Fitting an antibody Fv to an AraC-type arabinose-binding/dimerisation domain

This site on an AraC-type arabinose-binding/dimerisation domain-containing protein mixes aromatic rings with acidic and basic side chains, spread over strands and loops. A binder has to cover the rings while offering partners to the polar groups it takes out of water.

Target: MPIPIIRLYTGDDGESHFEQTTIETEPHGDVVIMSGLQDCHEVQFAETASGGGYDWHNAPRRQYVITLTGTLEFTNRTGDTQLIRPGDILLAEDTTGGGHKWKLVDDQPWRRCYVHLESD

Starting Fv: VH: QVQLQQSGPRLVRPSQTLSLTCAISGDSNSNSRIYLSWIRQSPSRGLEWLGRTYYSSKWTDDYAVSVKSRITVNPDTSRNQFTLQLNSVTPEDTALYYCARSDLYLPEGPDYFQYWGQGTLVTVSS VL: QSALTQPASVSGSPGQSITISCTGTSSEGVYIQIVSWYQQHPDKAPKVLLYENDKRPSGVSSRFSGSKSGNTASLTISGLQAEDQADYHCSSEADATTYVFGGGTKLTVL

This is the structural model for those sequences.
């Protein structure tokens, strides 16, 4: 069974888009699935207090954002929204274009892990 | 407290390379990423960001499209300095040059220019 | 041509409030992102006044405030004082790796 992720990228229209997709995996034995190995540069943890948000910006680089606590609403310039919940994996790739913003929508802090990837 | 001190020649002839140095003193003692930038100012174009360097596994550079083919920003960690090198200058490169430093306060960016050097007026003329 | 448009000059009398705008160029398709503001006195380097649209670094007076609506950011100076006479610059991220500045605004205190 593949591992679900949300992909945030800049489309041909210059705007950020949300795509429901997956990390490809292969079975190893009866009870394990694994992806291939992927190179990364740095890992960074952060926490933003409840009620926090961040105005329009681009992803600073291609990265995974793994949410541990908190529920967020991400918004693109065309008005689409995407909820991000604990356990969700976001692949953020919108390093150009109109960008996105986000805000916390529950009463928990947003605790997350960033995994900095190579450019695709 | 972080302070930036600039040095370098104030007159450069056309077609030569403009070279400036920014010495960093003091420490904000942060684990944050540090961006080291060059910005110039002229009456006709106002403030213009030229480029930056920063360490992330290796030294990484980002340059403004307008100067990308001619610019290099180099760190010198042994002297706690960084330099600007702008090749093939013309009189249109005459400007007041600033170095600047940003200590990132959020992983999402964007940063702001927290610390500025005193400025070096560089004239490009025969 | 600057990607961010500011008025070339503004003026006000001591005690008044003034507002300086910073607008993305919609005909160029330039969106304004998170904005920082810098104050620059004559013959001095710029100094950060606001970051993240409306946040003040330590030591910056609460007379300086910021807001952002649509494609326009605003710097408001209340209780105008003689020492506020300076140039004011906005900046925004152009993309993940590049920055743009507004053309600058000269504030004259009458």

The structures and binding effects here are a prediction model's plausible guesses, not measurements. HC and LC mark the binder's heavy and light chains, each numbered sequentially, and residues without a prefix are the target's. The parent is the best design so far.

With LC Y31→R + LC Q33→M, the Fv is a better predicted binder. LC R31 turns the tyrosine's hydrogen bond with E15 into a salt bridge, despite lying near the positive R77. LC M33 gives up glutamine's hydrogen bonds to N58, R77 and the H57 backbone, but stays against W56 and H57 and adds G98. Either edit could be responsible, and both carry forward.

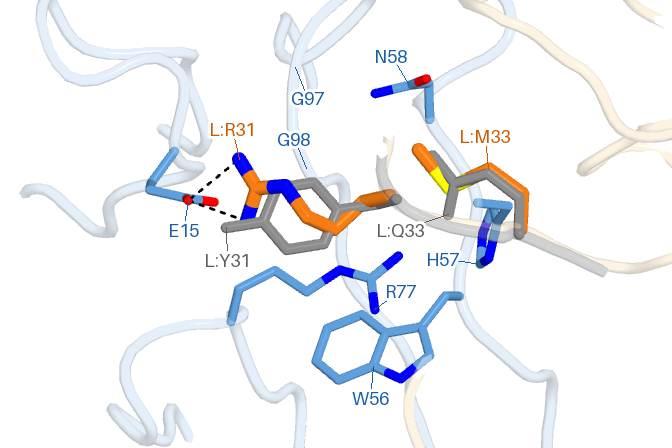
LC Y31→R and LC Q33→M near E15, W56, H57 and R77, with old side chains gray, new ones orange and target residues blue. Dashes in these pictures mark polar contacts in a single prediction; a bond that most other predictions lack is treated as absent in the text.

HC T60→R makes the design more likely to bind, by the model. Threonine at this CDR-H2 position has no stable partner, whereas arginine lies against H41, hydrogen-bonds to it and forms a salt bridge with E118. Its reach and charge probably explain the gain, and this variant becomes the parent.

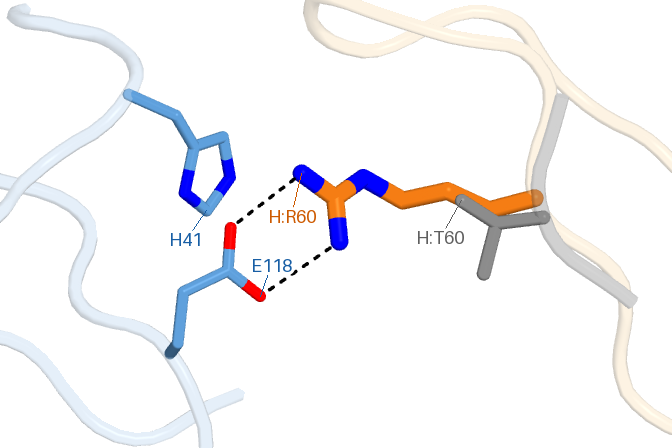
HC T60→R with H41 and E118.

HC S56→N + LC I32→L + LC M33→Q + LC D54→N gives a far poorer predicted binder. HC N56 trades serine's hydrogen bonds with H41 and E42 for one with H116, and LC Q33 exchanges G98 packing for polar contacts. LC L32 keeps the backbone bond to R77, while LC 54 engages nothing either way. The changes at HC 56 and LC 33 are plausible causes, though neither is isolated.

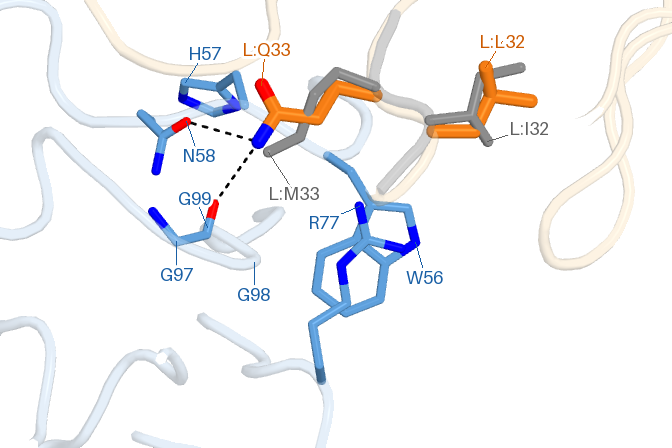
LC M33→Q and LC I32→L near W56, H57, N58 and R77.

LC I34→L alone leaves the Fv less likely to bind, by the model. Both isomers sit against Y54 and D55 and pair backbone to backbone with W56, and LC E52 even gains a hydrogen bond to Y54. The contacts do not explain this loss in CDR-L1.

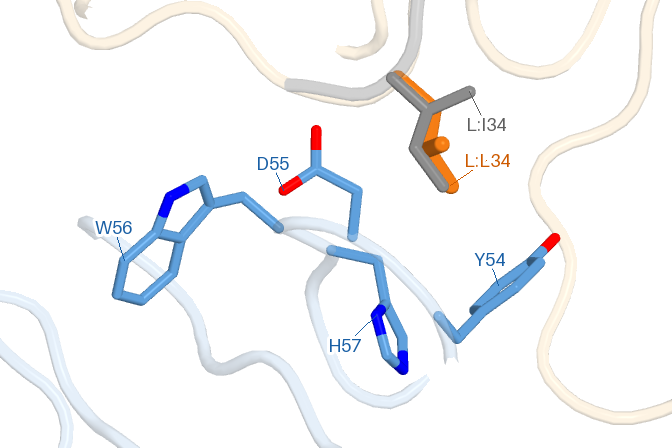
LC I34→L beside Y54, D55 and W56.

The variant HC E108→D + LC I34→L is a poorer predicted binder than the parent. In CDR-H3, the shorter acid keeps its hydrogen bond to Y114 but loses the R112 salt bridge and W102 contact. Since the leucine is unfavorable by itself, aspartate cannot be assigned the blame.

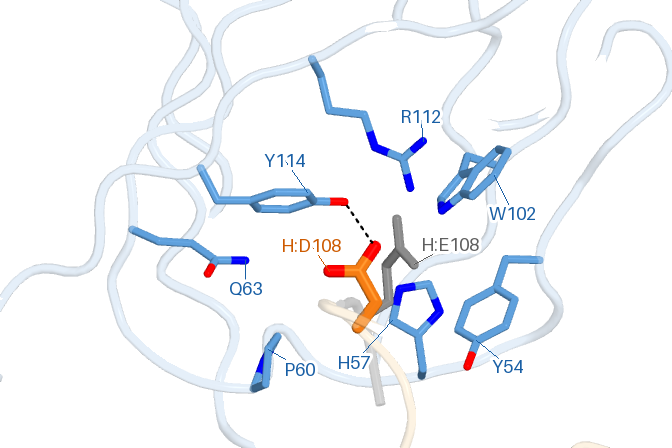
HC E108→D among Y54, W102, R112 and Y114.

After HC P107→Y + HC E108→Y + HC P110→A + LC D95→K, binding is far less likely, by the model. HC 107 lets go of Q44, A46 and Y114, HC 110 of Y54, and LC 95 of T96. HC Y108 only grazes Y54 and R112, without the acid's polar bonds, and the binder shifts position. Adding bulky rings while removing prolines may disrupt the shape of CDR-H3.

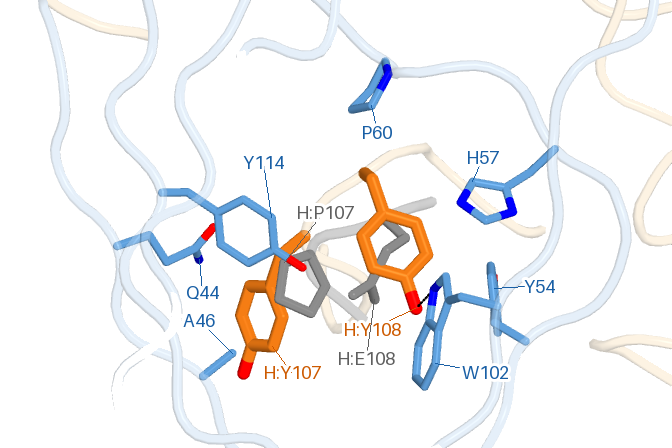
HC P107→Y and HC E108→Y near Q44, A46, Y54 and Y114.

HC L106→H + HC E108→D + LC E93→Q + LC D95→N yields a better predicted binder. HC D108 lacks glutamate's bridge to R112, but here it nestles against Y54, H57 and Y114 and hydrogen-bonds to W102 and Y114. HC H106 keeps the Y54 contact, while HC P107 leaves Q44 and A46. In CDR-L3, LC Q93 still bonds to the N58 backbone and LC N95 still meets T96, so negative charge is shed without losing those partners. The credit cannot be divided, and all four edits enter the parent.

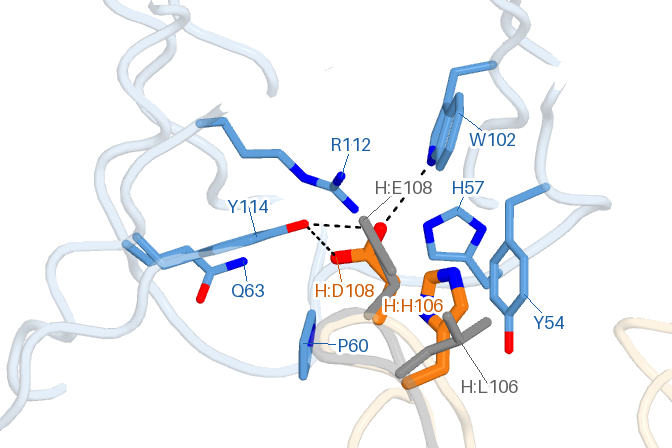
HC L106→H and HC E108→D among Y54, H57, W102 and Y114.

With HC S56→Y + LC I34→V + LC E52→L + LC N53→D, the design is a much poorer predicted binder. HC Y56 covers more surface but forfeits serine's bonds to H41 and E42, and HC R60 loses H41. LC V34 keeps isoleucine's contacts, whereas LC L52 drops the hydrogen bond to Y54. LC D53 replaces a hydrogen bond to D55 with a nearby like charge, which is probably repulsive.

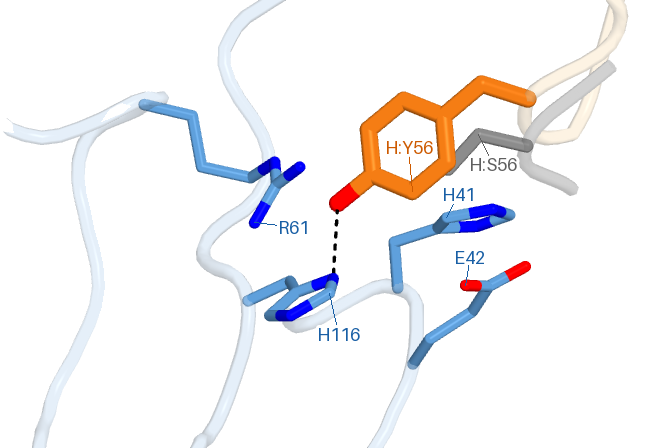
HC S56→Y with H41, E42, R61 and H116.

HC R33→S + LC R31→N + LC I34→M + LC N53→D is far less likely to bind, by the model. Removing the arginines removes their salt bridges to E42 and E15, LC M34 loses the backbone pairing with W56, and LC D53 again faces D55. A new bridge from HC D108 to R112 evidently does not compensate.

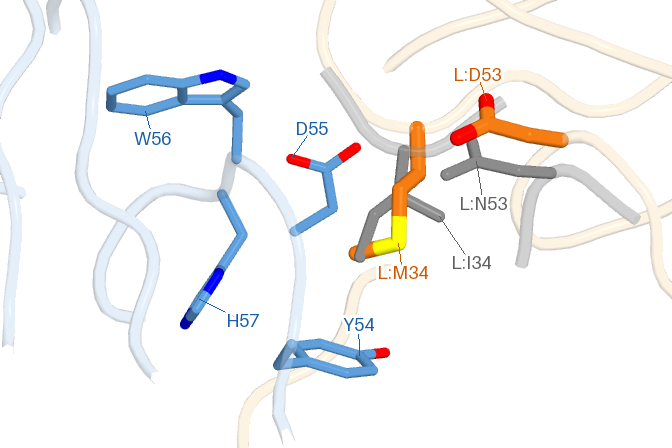
LC I34→M and LC N53→D beside Y54, D55 and W56.

Combining HC H106→S + LC A96→S produces a poorer predicted binder. LC S96 retains alanine's contacts with P60 and T95 and adds a hydrogen bond to the T95 backbone. However, HC S106 hardly reaches Y54, and HC D108 loses its bond to W102. The CDR-H3 losses may outweigh the added bond.

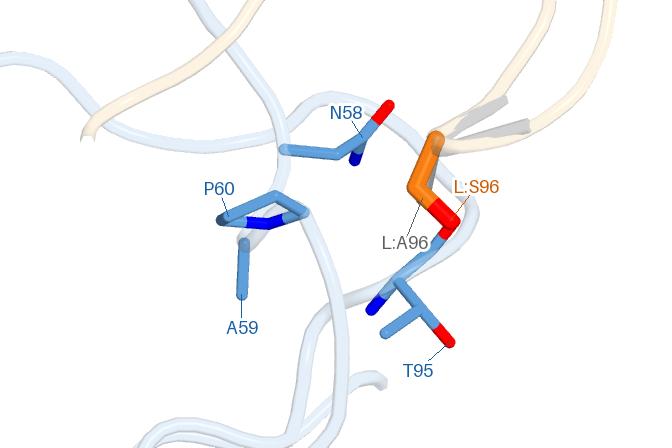
LC A96→S near P60 and T95.

HC R33→K + HC R60→S + HC P107→V + HC D108→T makes binding much less likely, by the model. Lysine preserves the E42 bridge, and valine keeps Y114 while adding Q44. But HC S60 abandons H41 and E118, and HC T108 merely rests on Y114, without aspartate's hydrogen bonds. These losses seem the likelier causes.

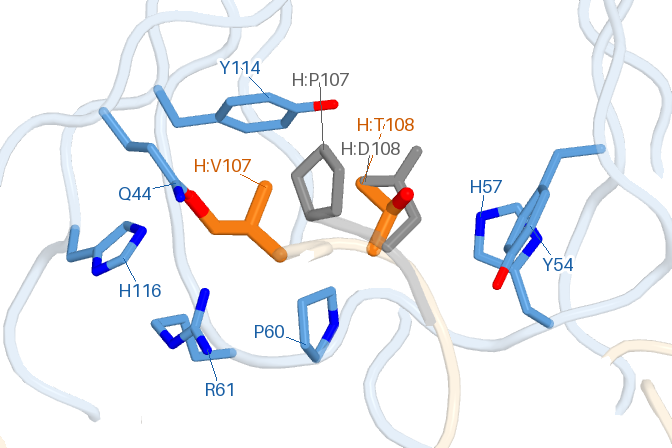
HC P107→V and HC D108→T near Q44, Y54, H57 and Y114.

For HC H106→L + HC D108→E + LC R31→Y + LC Q93→N, the result is a far poorer predicted binder. HC L106 still meets Y54, and HC E108 recovers R112 but lacks the W102 bond. LC Y31 reduces the E15 salt bridge to a hydrogen bond, and the shorter LC N93 no longer reaches N58. Again, pairing with R112 appears insufficient to offset other losses.

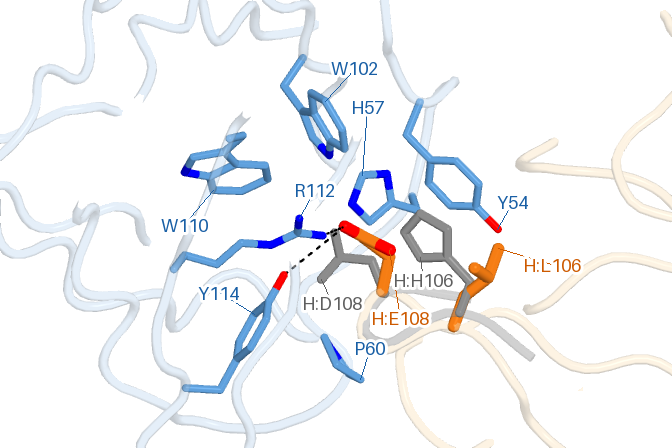
HC H106→L and HC D108→E among Y54, W102, R112 and Y114.

An Fv carrying HC H106→D + HC G109→P + LC M33→Q + LC Q93→Y is less likely to bind, by the model. HC P109 gains contact with P60, but HC D106 leaves Y54, and the unedited HC D108 loses its bonds to W102 and Y114, perhaps because the loop rearranges. LC Q33 swaps G98 for a bond to N58, while LC Y93 finds no lasting partner.

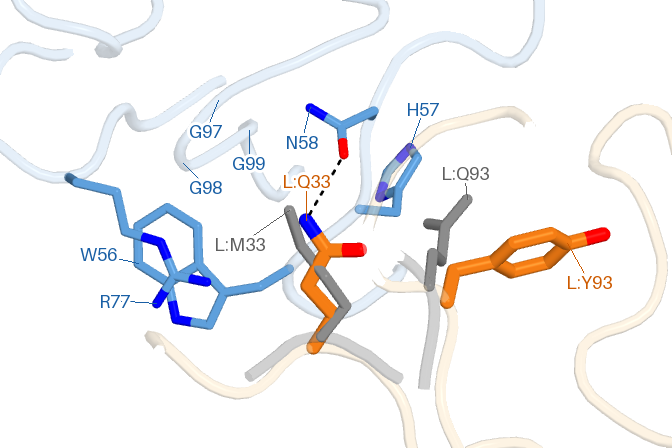
LC M33→Q and LC Q93→Y near W56, H57, N58 and G98.

By itself, LC E52→F gives a poorer predicted binder. The CDR-L2 glutamate both lies against Y54 and hydrogen-bonds to it, whereas phenylalanine only brushes it. HC D108 also loses H57. This suggests that a polar partner suits this side of Y54 better than another ring.

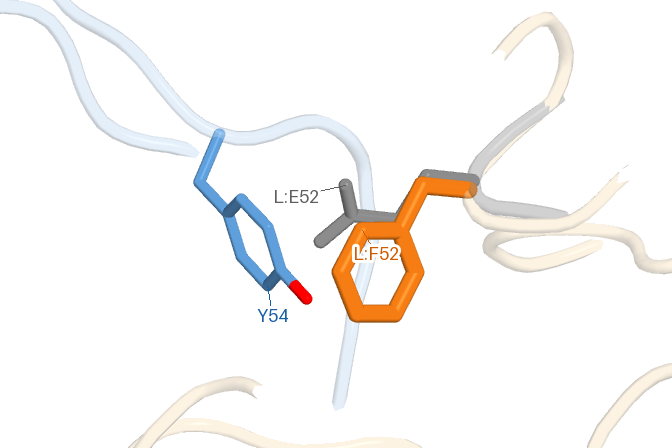
LC E52→F beside Y54.

The best design overall carries HC T60→R + HC L106→H + HC E108→D + LC Y31→R + LC Q33→M + LC E93→Q + LC D95→N. It is a far better predicted binder than the start, and its interface is modelled with confidence.

Final Fv: VH: QVQLQQSGPRLVRPSQTLSLTCAISGDSNSNSRIYLSWIRQSPSRGLEWLGRTYYSSKWRDDYAVSVKSRITVNPDTSRNQFTLQLNSVTPEDTALYYCARSDLYHPDGPDYFQYWGQGTLVTVSS VL: QSALTQPASVSGSPGQSITISCTGTSSEGVRIMIVSWYQQHPDKAPKVLLYENDKRPSGVSSRFSGSKSGNTASLTISGLQAEDQADYHCSSQANATTYVFGGGTKLTVL

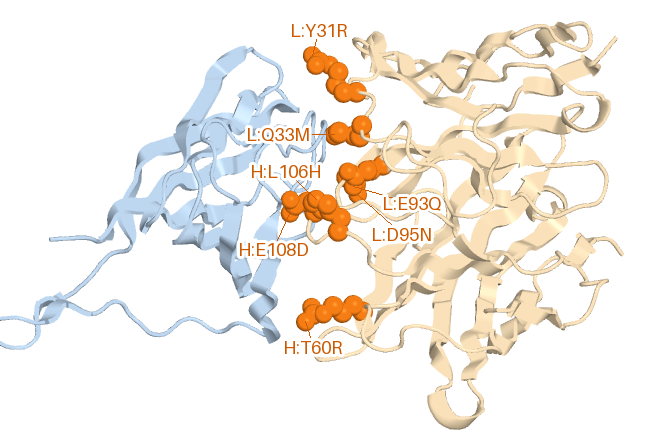
The final complex, with the target pale blue, the binder pale orange and side chains that differ from the start as orange spheres.

The predictions favor a binder that meets this target's acids with long, positive side chains. HC R60 at H41 and E118 has the clearest support, while LC R31 at E15 and HC R33 at E42 are tested only alongside other edits. Around the aromatic residues, they favor HC H106 on Y54, HC P107 on Y114, a short acid at HC 108 bonding to W102 and Y114, LC M33 against W56 and H57, and isoleucine over leucine at LC 34. Hydrogen bonds from HC S56, LC E52, LC N53 and LC Q93 round out the interface.

They disfavor phenylalanine at LC 52 and, with the uncertainty of combined edits, an acid facing D55, larger residues at HC 56, small ones at HC 106, and tyrosines at HC 107 and HC 108.